# An antibody interface on a fungal ubiquitin-like domain

The target is a ubiquitin-like domain-containing protein from the sordariomyceta fungi. The site addressed by the antibody Fv comprises a β-strand and a neighbouring helix.

Target sequence: MSGSDENGSPGSAPSKPEEAQQTEHLNIKVTDNNNEVFFKIKRTTQLKKLMDAFCERQGKAPSSVRFLFDGSRVQATDSPDTLDMQDGDTLEVHQEQIGGSA

Starting Fv: VH: EVQLVQSGAEVKKPGSSVKVSCKASGGNFNDYDISWVRQAPGQGLEWMGVIDPGYGLFNYAQKFQGRVTITADESTSTAYMELSSLRSEDTAVYYCARRPHGRQGFDYWGQGTLVTVSS VL: NFMLTQPHSVSESPGKTVTISCTRSSGSITSRPVQWYQQRPGSAPTTVIYEDSKRPSGVPDRFSGSIDSSSNSASLTISGLKTEDEADYYCQSYGGSNTYAVFGGGTKLTVL

Computed backbone of the complex, before any changes:
């Protein structure tokens, strides 16, 4: 027998029945209608990291855009877990309306 | 000092898959992205896709969407490119190349990996 | 998406100057910086110009890059041409959220 303890309780090998959501990471598509890029991040990662990376690559100030998930604005402290995102979900990037119309 | 060392040449049959590795040394693996670029015999350079391990960012050329998977392992500082459903026209030298964050263009290239697809 | 068009080949004598053009099909050549790579037969490419006109350490100053917005093109100029400059040269710029690398078709430089 291997040096591993054959006393591995049912919970240790494989540690549990695989639900499809056992992965800690998910793929997120980010699009502004003309371009798309993908991010693979942990469910617990703050989306600020993704939003900052997108803005840096585009040469845009973070304040010049907003990110939407299901029509709602994504906050810097949100994570895939706090938004209940699934693998393959999309964030939409829109130009921020600075200064408002009134 | 900075090196990108790729896995060795491969001979594959049509319909199979190939996975090429690119081990980076020198510098911090999270400070650049890695692109995969191929070159068929006598042809030009063709970009396939990119991974940025520091941001978790990736993208693929439309031509390869659905057949290519680019991954990275931060613990070994290694990027991988897997191309499935191989055909004879996939015979090429496959390069990895890195772009440091905050600038444009590739500053270092791997030595290339010849993948030959033949029956 | 855009294309970068280069002449298929150019040739010139040792000691002379050659210019290789790179014309962008749509959108402005100035929207993203242009890179130039040299590839000798049997070797991986190496960078000779990045961000329009910058040279990596170790690249001789006889290699220069320039942008002409009126013709929507970039140029690589090699002065004091040497036989070891005989190679393929590729221009490159980014599109697609600054992630998608677009290469020109390549130019074979022959030094006669």
């Amino acid at each position: 027998m291997s040096g591993s303890d054959e006393n591995g309780s049912p919970g240790s090998a494989p540690s549990k029945p695989e639900e499809a959501q056992q992965t800690e990471h998910l793929n997120i598509k980010v699009t502004d209608n003309n371009n798309e890029v993908f991010f693979k991040i942990k469910r617990t990662t703050q989306l600020k990291k993704l939003m900052d990376a997108f803005c840096e690559r585009q040469g845009k100030a973070p304040s010049s855009v907003r990110f939407l998930f299901d029509g709602s604005r994504v906050q810097a402290t949100d994570s895939p877990d706090t938004l209940d995102m699934q693998d393959g979900d999309t964030l939409e990037v829109h130009q921020e309306q600075i200064g408002g119309s009134a | 000092e900075v090196q990108l060392v790729q896995s060795g040449a491969e001979v594959k049959k049509p319909g199979s898959s190939v996975k090429v590795s690119c081990k980076a040394s020198g510098g911090n693996f999270n400070d650049y992205d890695i692109s995969w670029v191929r070159q068929a015999p006598g042809q030009g350079l063709e970009w396939m896709g990119v991974i940025d391990p520091g941001y978790g960012l990736f993208n693929y050329a439309q031509k390869f969407q659905g057949r290519v998977t680019i991954t990275a392992d931060e613990s070994t500082s290694t990027a991988y490119m897997e191309l499935s459903s191989l055909r004879s026209e996939d015979t090429a030298v496959y390069y990895c190349a890195r772009r440091p964050h905050g600038r444009q263009g590739f500053d270092y290239w791997g030595q290339g990996t010849l993948v030959t697809v033949s029956s | 998406n855009f294309m970068l068009t280069q002449p298929h080949s150019v040739s010139e004598s040792p000691g002379k100057t050659v210019t290789i053009s790179c014309t962008r099909s749509s959108g402005s050549i100035t929207s993203r910086p242009v890179q130039w790579y040299q590839q000798r037969p049997g070797s991986a490419p190496t960078t000779v110009i990045y961000e329009d006109s910058k040279r990596p350490s170790g690249v001789p100053d006889r290699f220069s890059g320039s942008i002409d917005s009126s013709s929507n093109s970039a140029s690589l100029t090699i002065s004091g041409l040497k036989t070891e400059d005989e190679a393929d040269y590729y221009c490159q710029s980014y599109g697609g959220s600054n992630t998608y690398a677009v290469f020109g078709g390549g130019t074979k430089l022959t030094v006669l």

Everything said here about binding, structures and outcomes alike, rests on computational prediction rather than measurement. Numbering is sequential along each chain. Antibody residues are marked VH or VL, and unmarked residues belong to the target.

At the outset, CDR-H2 pairs with the strand through backbone hydrogen bonds to Phe38 and Lys40. On the helix, Arg57 forms salt bridges with VH Asp33 and VH Asp52 and lies against CDR-L3. Each step alters the parent sequence, meaning the best design so far, and only improvements are carried forward.

## The heavy-chain loops and CDR-L3

The first step makes VH H101P in CDR-H3, where the histidine has no steady contact with the target. The thing to know about this change is that it greatly weakens the predicted interaction. The variant cannot be placed on the target with confidence, perhaps because proline restricts the backbone and distorts the loop.

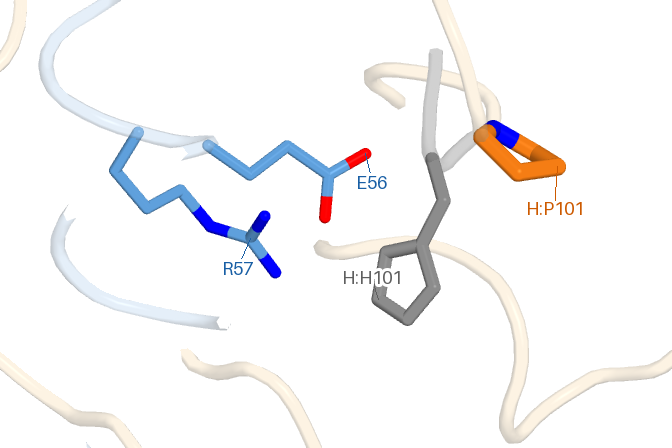
VH H101P is shown near Glu56 and Arg57, with the old side chain gray, the new one orange and target residues blue. Here and below, any dashes link polar atoms that lie close in one sampled model; a bond that most other predictions lack is treated as absent in the text.

Step 2 combines VH D52S, at a salt bridge to Arg57, with VH F58Y, whose original ring rests on Asn27 and Phe38. Compared with the parent sequence, the variant's predicted binding is judged better, and both changes are kept. VH Ser52 makes no lasting contact, while VH Tyr58 hydrogen-bonds to Asn27. The pose shifts, and Glu56 gains a salt bridge with VH Arg99 and a hydrogen bond from the VH Gly102 backbone. These gains may outweigh the lost bridge, but neither change can be credited alone.

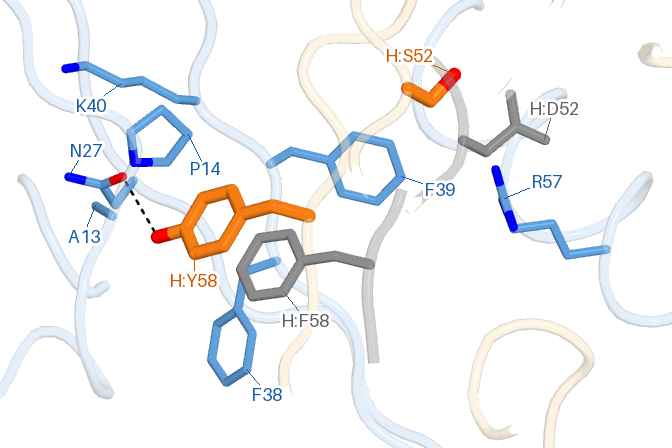
VH F58Y and D52S are shown with target residues including Asn27, Phe38, Phe39 and Arg57.

Step 3 introduces VH G56S and VL G96R. The first glycine bonds to the Lys40 backbone, and the second grazes Asn35 and Gln58. The pair severely compromises predicted affinity. VL Arg96 forms a salt bridge with Glu36 and VH Ser56 bonds to Lys49, but the shifted pose loses both the Lys40 pairing and the bond from VH Gly54 to Lys49. Disturbed seating of CDR-H2 is a plausible cause.

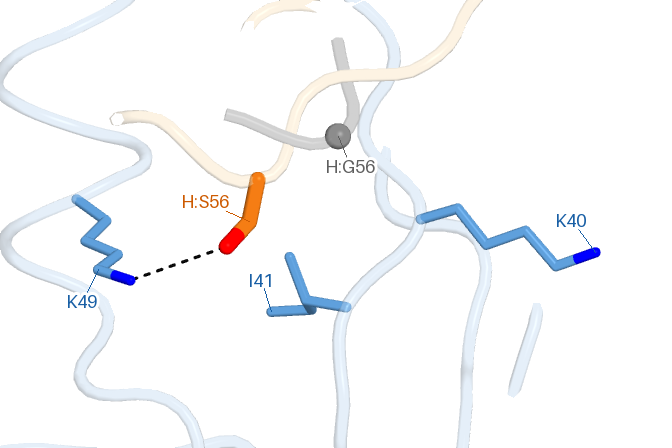
VH G56S is shown with Lys40, Ile41 and Lys49.

In step 4, VH R99Y replaces the arginine that bridges to Glu56 beside Arg57, and VL T99D replaces a threonine lying against Val37 and Arg57. Swap these in and the Fv ends up a weaker binder in the model. Neither new residue holds a contact, suggesting a cost from losing the charge pair, placing a carboxylate near nonpolar Val37, or both.

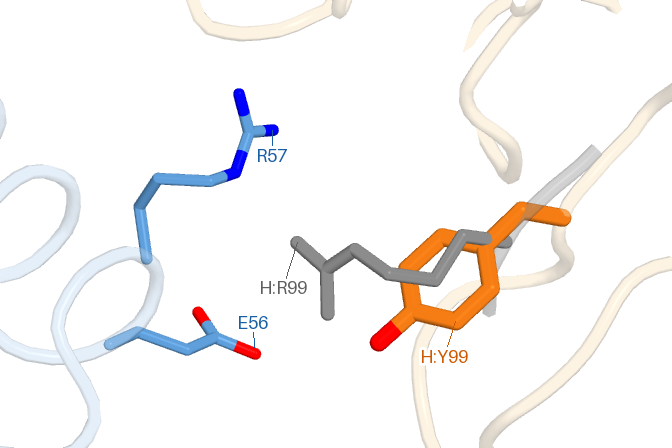
VH R99Y is shown with Glu56 and Arg57.

Step 5, VH Y55F, removes the hydroxyl from a ring resting on Lys49 and Ala53. Modelling suggests that the binder retains its affinity, and the parent sequence stands. Phenylalanine touches the same residues, so the hydroxyl appears dispensable.

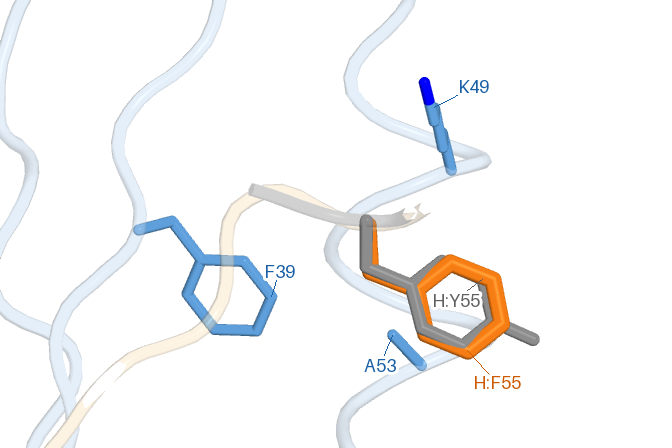
VH Y55F is shown with Phe39, Lys49 and Ala53.

## The light-chain periphery and the surface around Val37

Step 6 makes VL P56L in CDR-L2, where the proline does not engage the target. The point to note is that it strengthens the predicted interaction, and it joins the parent sequence. The leucine makes no steady contact either, although the pose shifts and VH Leu57 regains a contact with Val37 lost in step 2. Any effect is presumably indirect, since local contacts do not explain it.

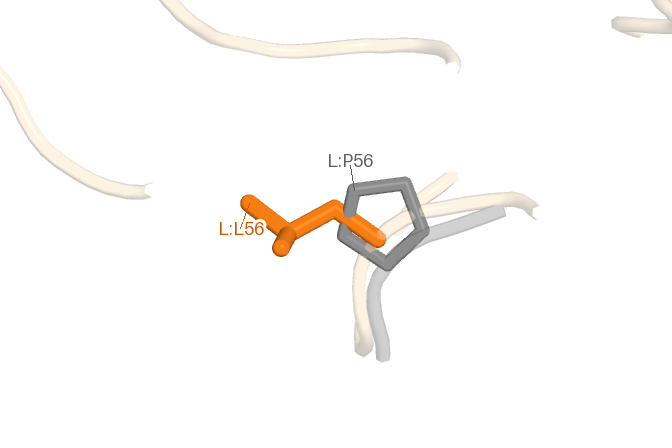
VL P56L is shown with the old binder laid onto the new pose and no target residue near enough to draw.

Step 7 pairs VH L57I with VL S97T. The leucine sits against Val37, Phe39 and Arg57, while the serine brushes Asn35. Set against the parent sequence, the variant's computed binding is judged far worse. VH Ile57 keeps those partners and adds Ala53, and VL Thr97 remains marginal. The contacts offer no clear cause, though branching close to the backbone may fit poorly in either loop.

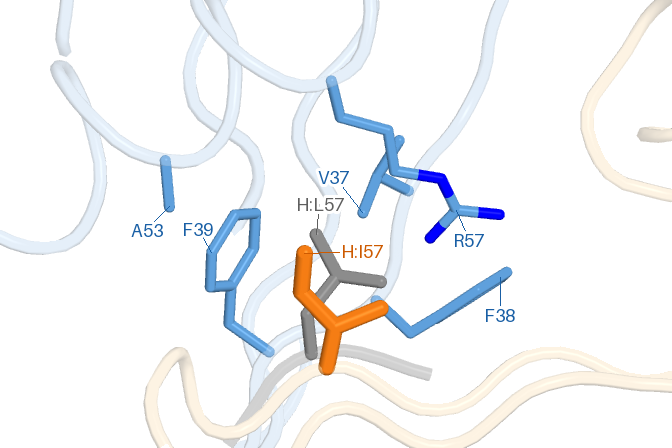
VH L57I is shown with Val37, Phe38, Phe39, Ala53 and Arg57.

Step 8 combines VH Y58L and VL T99V. The tyrosine bonds to Asn27 and covers Phe38 and Phe39, and the threonine touches Val37 and Arg57. The pair boosts predicted affinity and is carried forward. VH Leu58 keeps the backbone bond to Phe38 and leans on Lys40, while VH Asn59 gains a bond to the Phe38 backbone. VL Val99 keeps the threonine's partners, with a methyl in place of the hydroxyl that may better suit Val37.

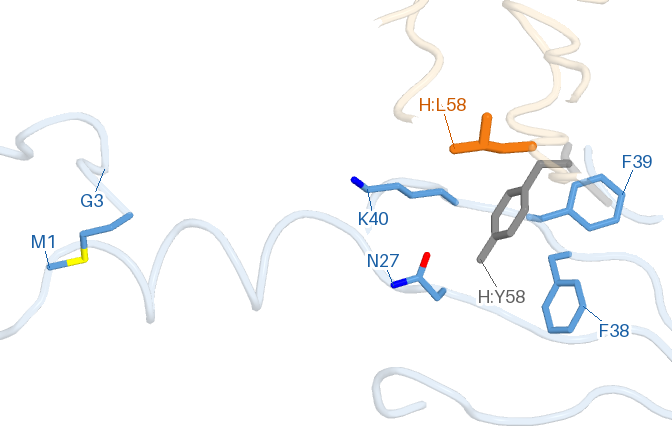
VH Y58L is shown with target residues including Asn27, Phe38, Phe39 and Lys40.

## The helix face and the strand edge

Step 9 makes VH R99E and VH F106K. The arginine pairs with Glu56 and lies against Arg57, whereas the phenylalanine has no stable target contact. With these swapped in, the Fv is expected to be a much weaker binder. Neither new residue engages the target. VH Glu99 may repel Glu56, and VH Lys106 may disturb the antibody's own packing.

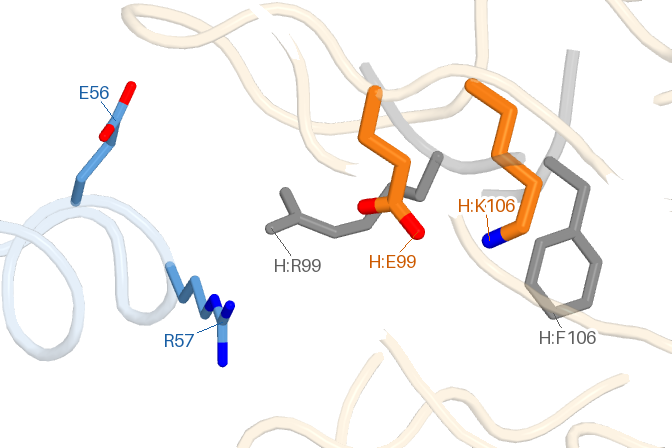
VH R99E and F106K are shown with Glu56 and Arg57.

Step 10 joins VH Y55I, at the contact with Ala53, to VH L58Y, where leucine leans on Lys40. Modelling suggests that affinity stays about the same, so neither is adopted. VH Ile55 still meets Ala53, VH Tyr58 recovers the bond to Asn27, and VH Ser52 bonds to Arg57. These gains may offset VH Asn59 losing its hold on Phe38.

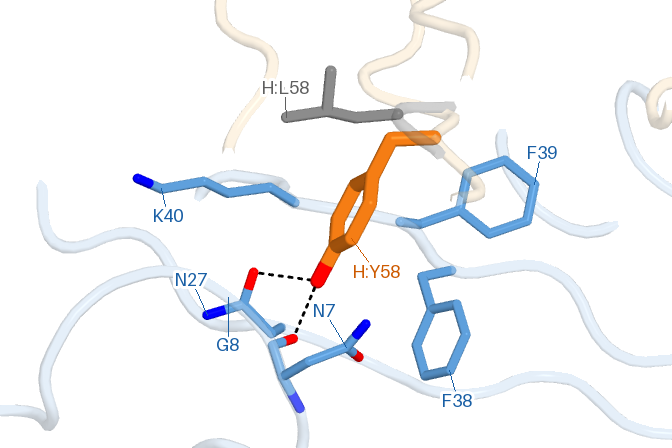
VH L58Y is shown with target residues including Asn27, Phe38, Phe39 and Lys40.

Step 11 makes VH Y55I alone, again replacing the ring on Ala53. What matters about this change is that it leaves the predicted interaction essentially alone, and the parent sequence is unchanged. Isoleucine preserves the contact, so this position seems to need a nonpolar surface but not a ring.

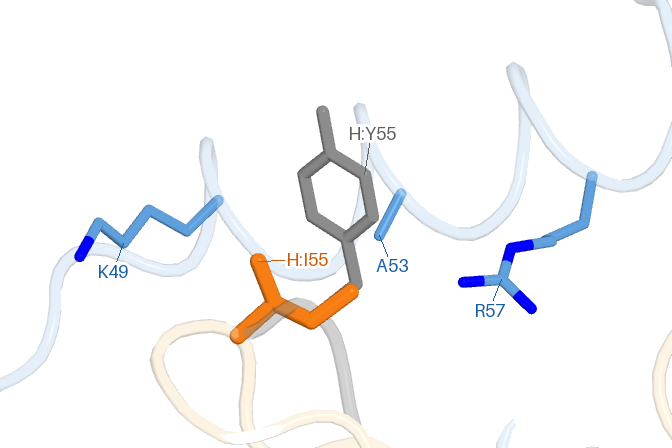
VH Y55I is shown with Lys49, Ala53 and Arg57.

Step 12 isolates VH L58Y, replacing the leucine beside Lys40. Assessed against the parent sequence, its predicted binding is worse. Tyrosine again bonds to Asn27, but VH Asn59 moves its hydrogen bond from the Phe38 backbone to that of Glu36, and VH Arg99 and VL Val99 stop packing against Arg57. Leucine may therefore let its neighbours sit better, although step 10 indicates that this advantage depends on context.

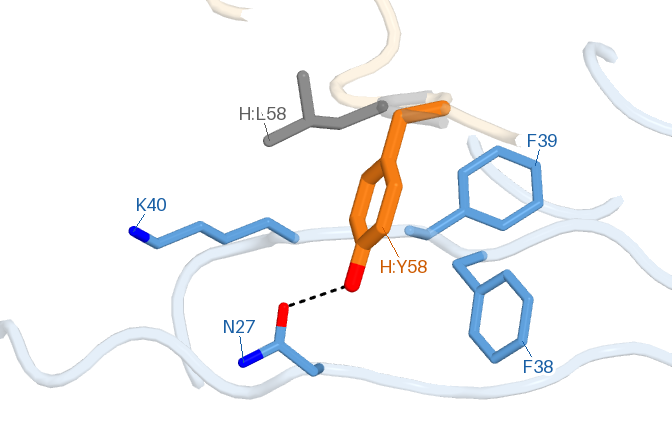
VH L58Y is shown with Asn27, Phe38, Phe39 and Lys40.

## The loops facing Asn35, Glu56 and Arg57

Step 13 introduces VL G96S, at a glycine skimming Asn35, and VL A101S, at an alanine without steady contact. The pair spares predicted affinity without improving it, and is not retained. VL Ser96 bonds to Asn35, while VL Ser101 stays unengaged. A peripheral hydrogen bond probably gains little over bonding to water.

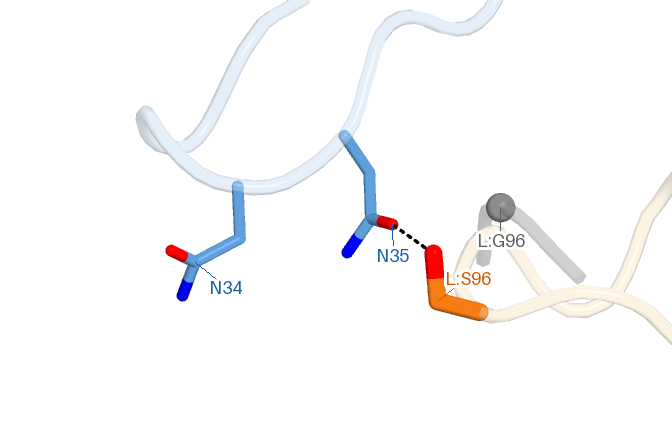
VL G96S is shown with Asn34 and Asn35.

Step 14, VH G102L, replaces the glycine whose backbone bonds to Glu56. Swap in leucine and the Fv ends up a far weaker binder by prediction. The new side chain presses against Glu56 and Arg57, but the backbone bond disappears, as does the packing of VH Arg99 and VL Val99 on Arg57. Glycine probably permits a close approach that leucine obstructs.

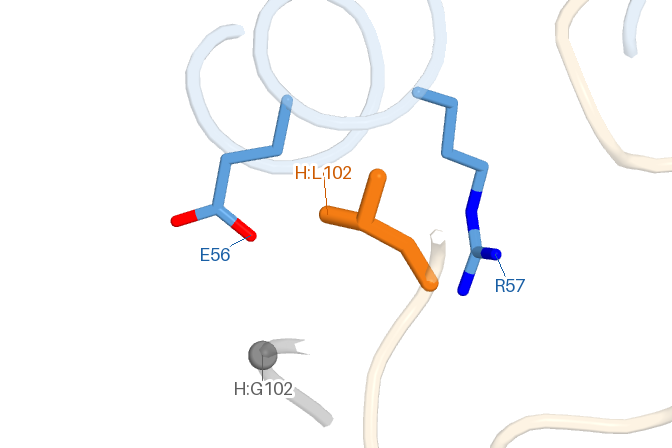
VH G102L is shown with Glu56 and Arg57, with the old binder laid onto the new pose.

Step 15 combines VH D33Q, at the remaining salt bridge to Arg57, with VH L57Y, at the contact with Val37 and Phe39. Modelling suggests that the binder loses much of its affinity. No reliable pose emerges, so loss of the charge and crowding by the larger ring are only candidate explanations.

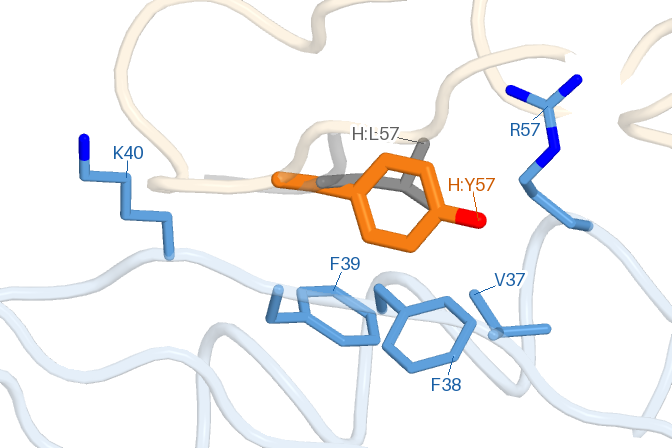
VH L57Y is laid onto the earlier design's pose beside Val37, Phe38, Phe39, Lys40 and Arg57.

## CDR-H2 along the strand

Step 16 makes VH G56M and VH N59Y, at residues that bond to the backbones of Lys40 and Phe38 respectively. The central finding is that the pair greatly weakens the modelled interaction. VH Met56 keeps its backbone bond and reaches Ile41, Thr45 and Lys49, but VH Tyr59 only rests on Phe38, and VH Gly54 releases Lys49. The added packing apparently cannot repay the lost hydrogen bonds.

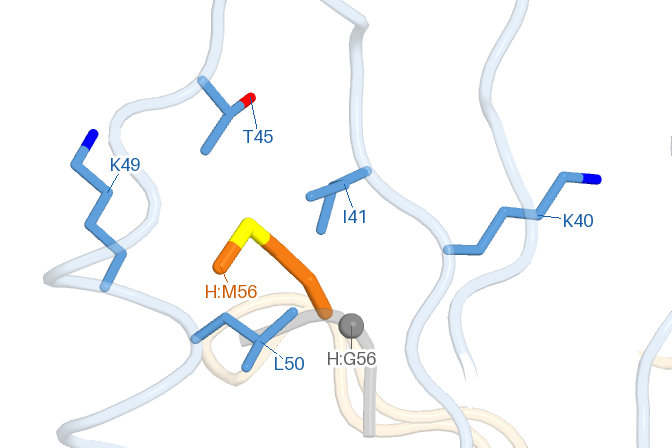
VH G56M is shown with Lys40, Ile41, Thr45, Lys49 and Leu50.

Step 17 couples VH L57I, at the leucine on Val37 and Phe39, with VH H101K, at a histidine just reaching Glu56. Relative to the parent sequence, predicted binding is judged far worse. VH Ile57 keeps the same partners and VH Lys101 lies against Glu56, so the contacts do not explain the loss. The isoleucine, shared with step 7, is suspect but is never tested alone.

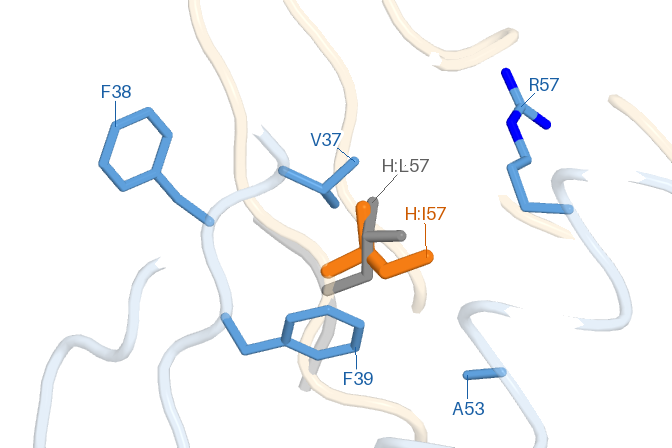
VH L57I is shown with Val37, Phe38, Phe39, Ala53 and Arg57.

Step 18 introduces VH G56L and VH L57F, enlarging the glycine paired with Lys40 and the leucine on Val37 and Phe39. Together they sharply compromise predicted affinity. Both positions keep their contacts, with VH Leu56 adding Lys49 and VH Phe57 adding Arg57. However, VH Gly54 loses its bond to Lys49 and VH Tyr55 leaves Ala53, suggesting that the extra bulk crowds the loop tip.

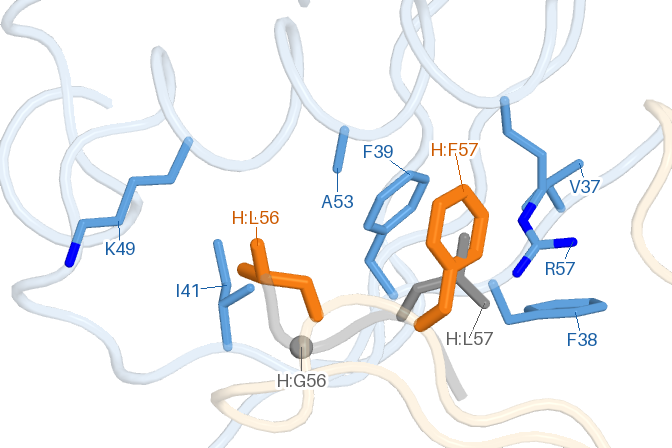
VH G56L and L57F are shown with target residues including Val37, Phe39, Lys49, Ala53 and Arg57.

## The interface as a whole

The best design is that of step 8, which differs from the start by VH D52S, VH F58L, VL P56L and VL T99V. Its predicted binding is far better than that of the starting Fv, and its interface is modelled with confidence.

Final Fv: VH: EVQLVQSGAEVKKPGSSVKVSCKASGGNFNDYDISWVRQAPGQGLEWMGVISPGYGLLNYAQKFQGRVTITADESTSTAYMELSSLRSEDTAVYYCARRPHGRQGFDYWGQGTLVTVSS VL: NFMLTQPHSVSESPGKTVTISCTRSSGSITSRPVQWYQQRPGSAPTTVIYEDSKRLSGVPDRFSGSIDSSSNSASLTISGLKTEDEADYYCQSYGGSNVYAVFGGGTKLTVL

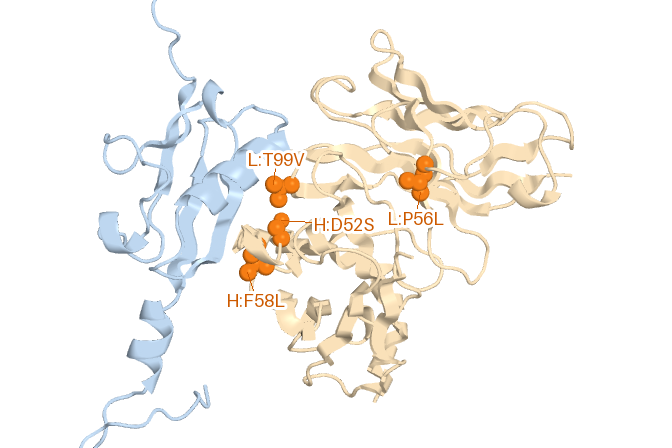
The final complex is shown with the target pale blue, the binder pale orange and side chains that differ from the start as orange spheres.

Along the strand, the predictions favour backbone pairing from VH positions 56 and 58 to Lys40 and Phe38, supported by VH Asn59. Moderate nonpolar side chains suit this surface: VH Leu57 on Val37 and Phe39, VH Leu58 on Lys40, and VL Val99 on Val37 and Arg57. On the helix they favour complementary charges, with VH Asp33 facing Arg57 and VH Arg99 facing Glu56, together with glycine at VH 102. VH 55 accepts tyrosine, phenylalanine or isoleucine against Ala53, and leucine is preferred to proline at VL 56, outside the interface.

The predictions argue against proline at VH 101 and bulk at VH 102. On the less certain evidence of paired changes, they also discourage replacing VH Leu57, removing either salt bridge, or adding a side chain at VH 56, where every variant tried loses the neighbouring bond to Lys49. On this target they generally favour preserving the close backbone fit over adding side-chain contacts.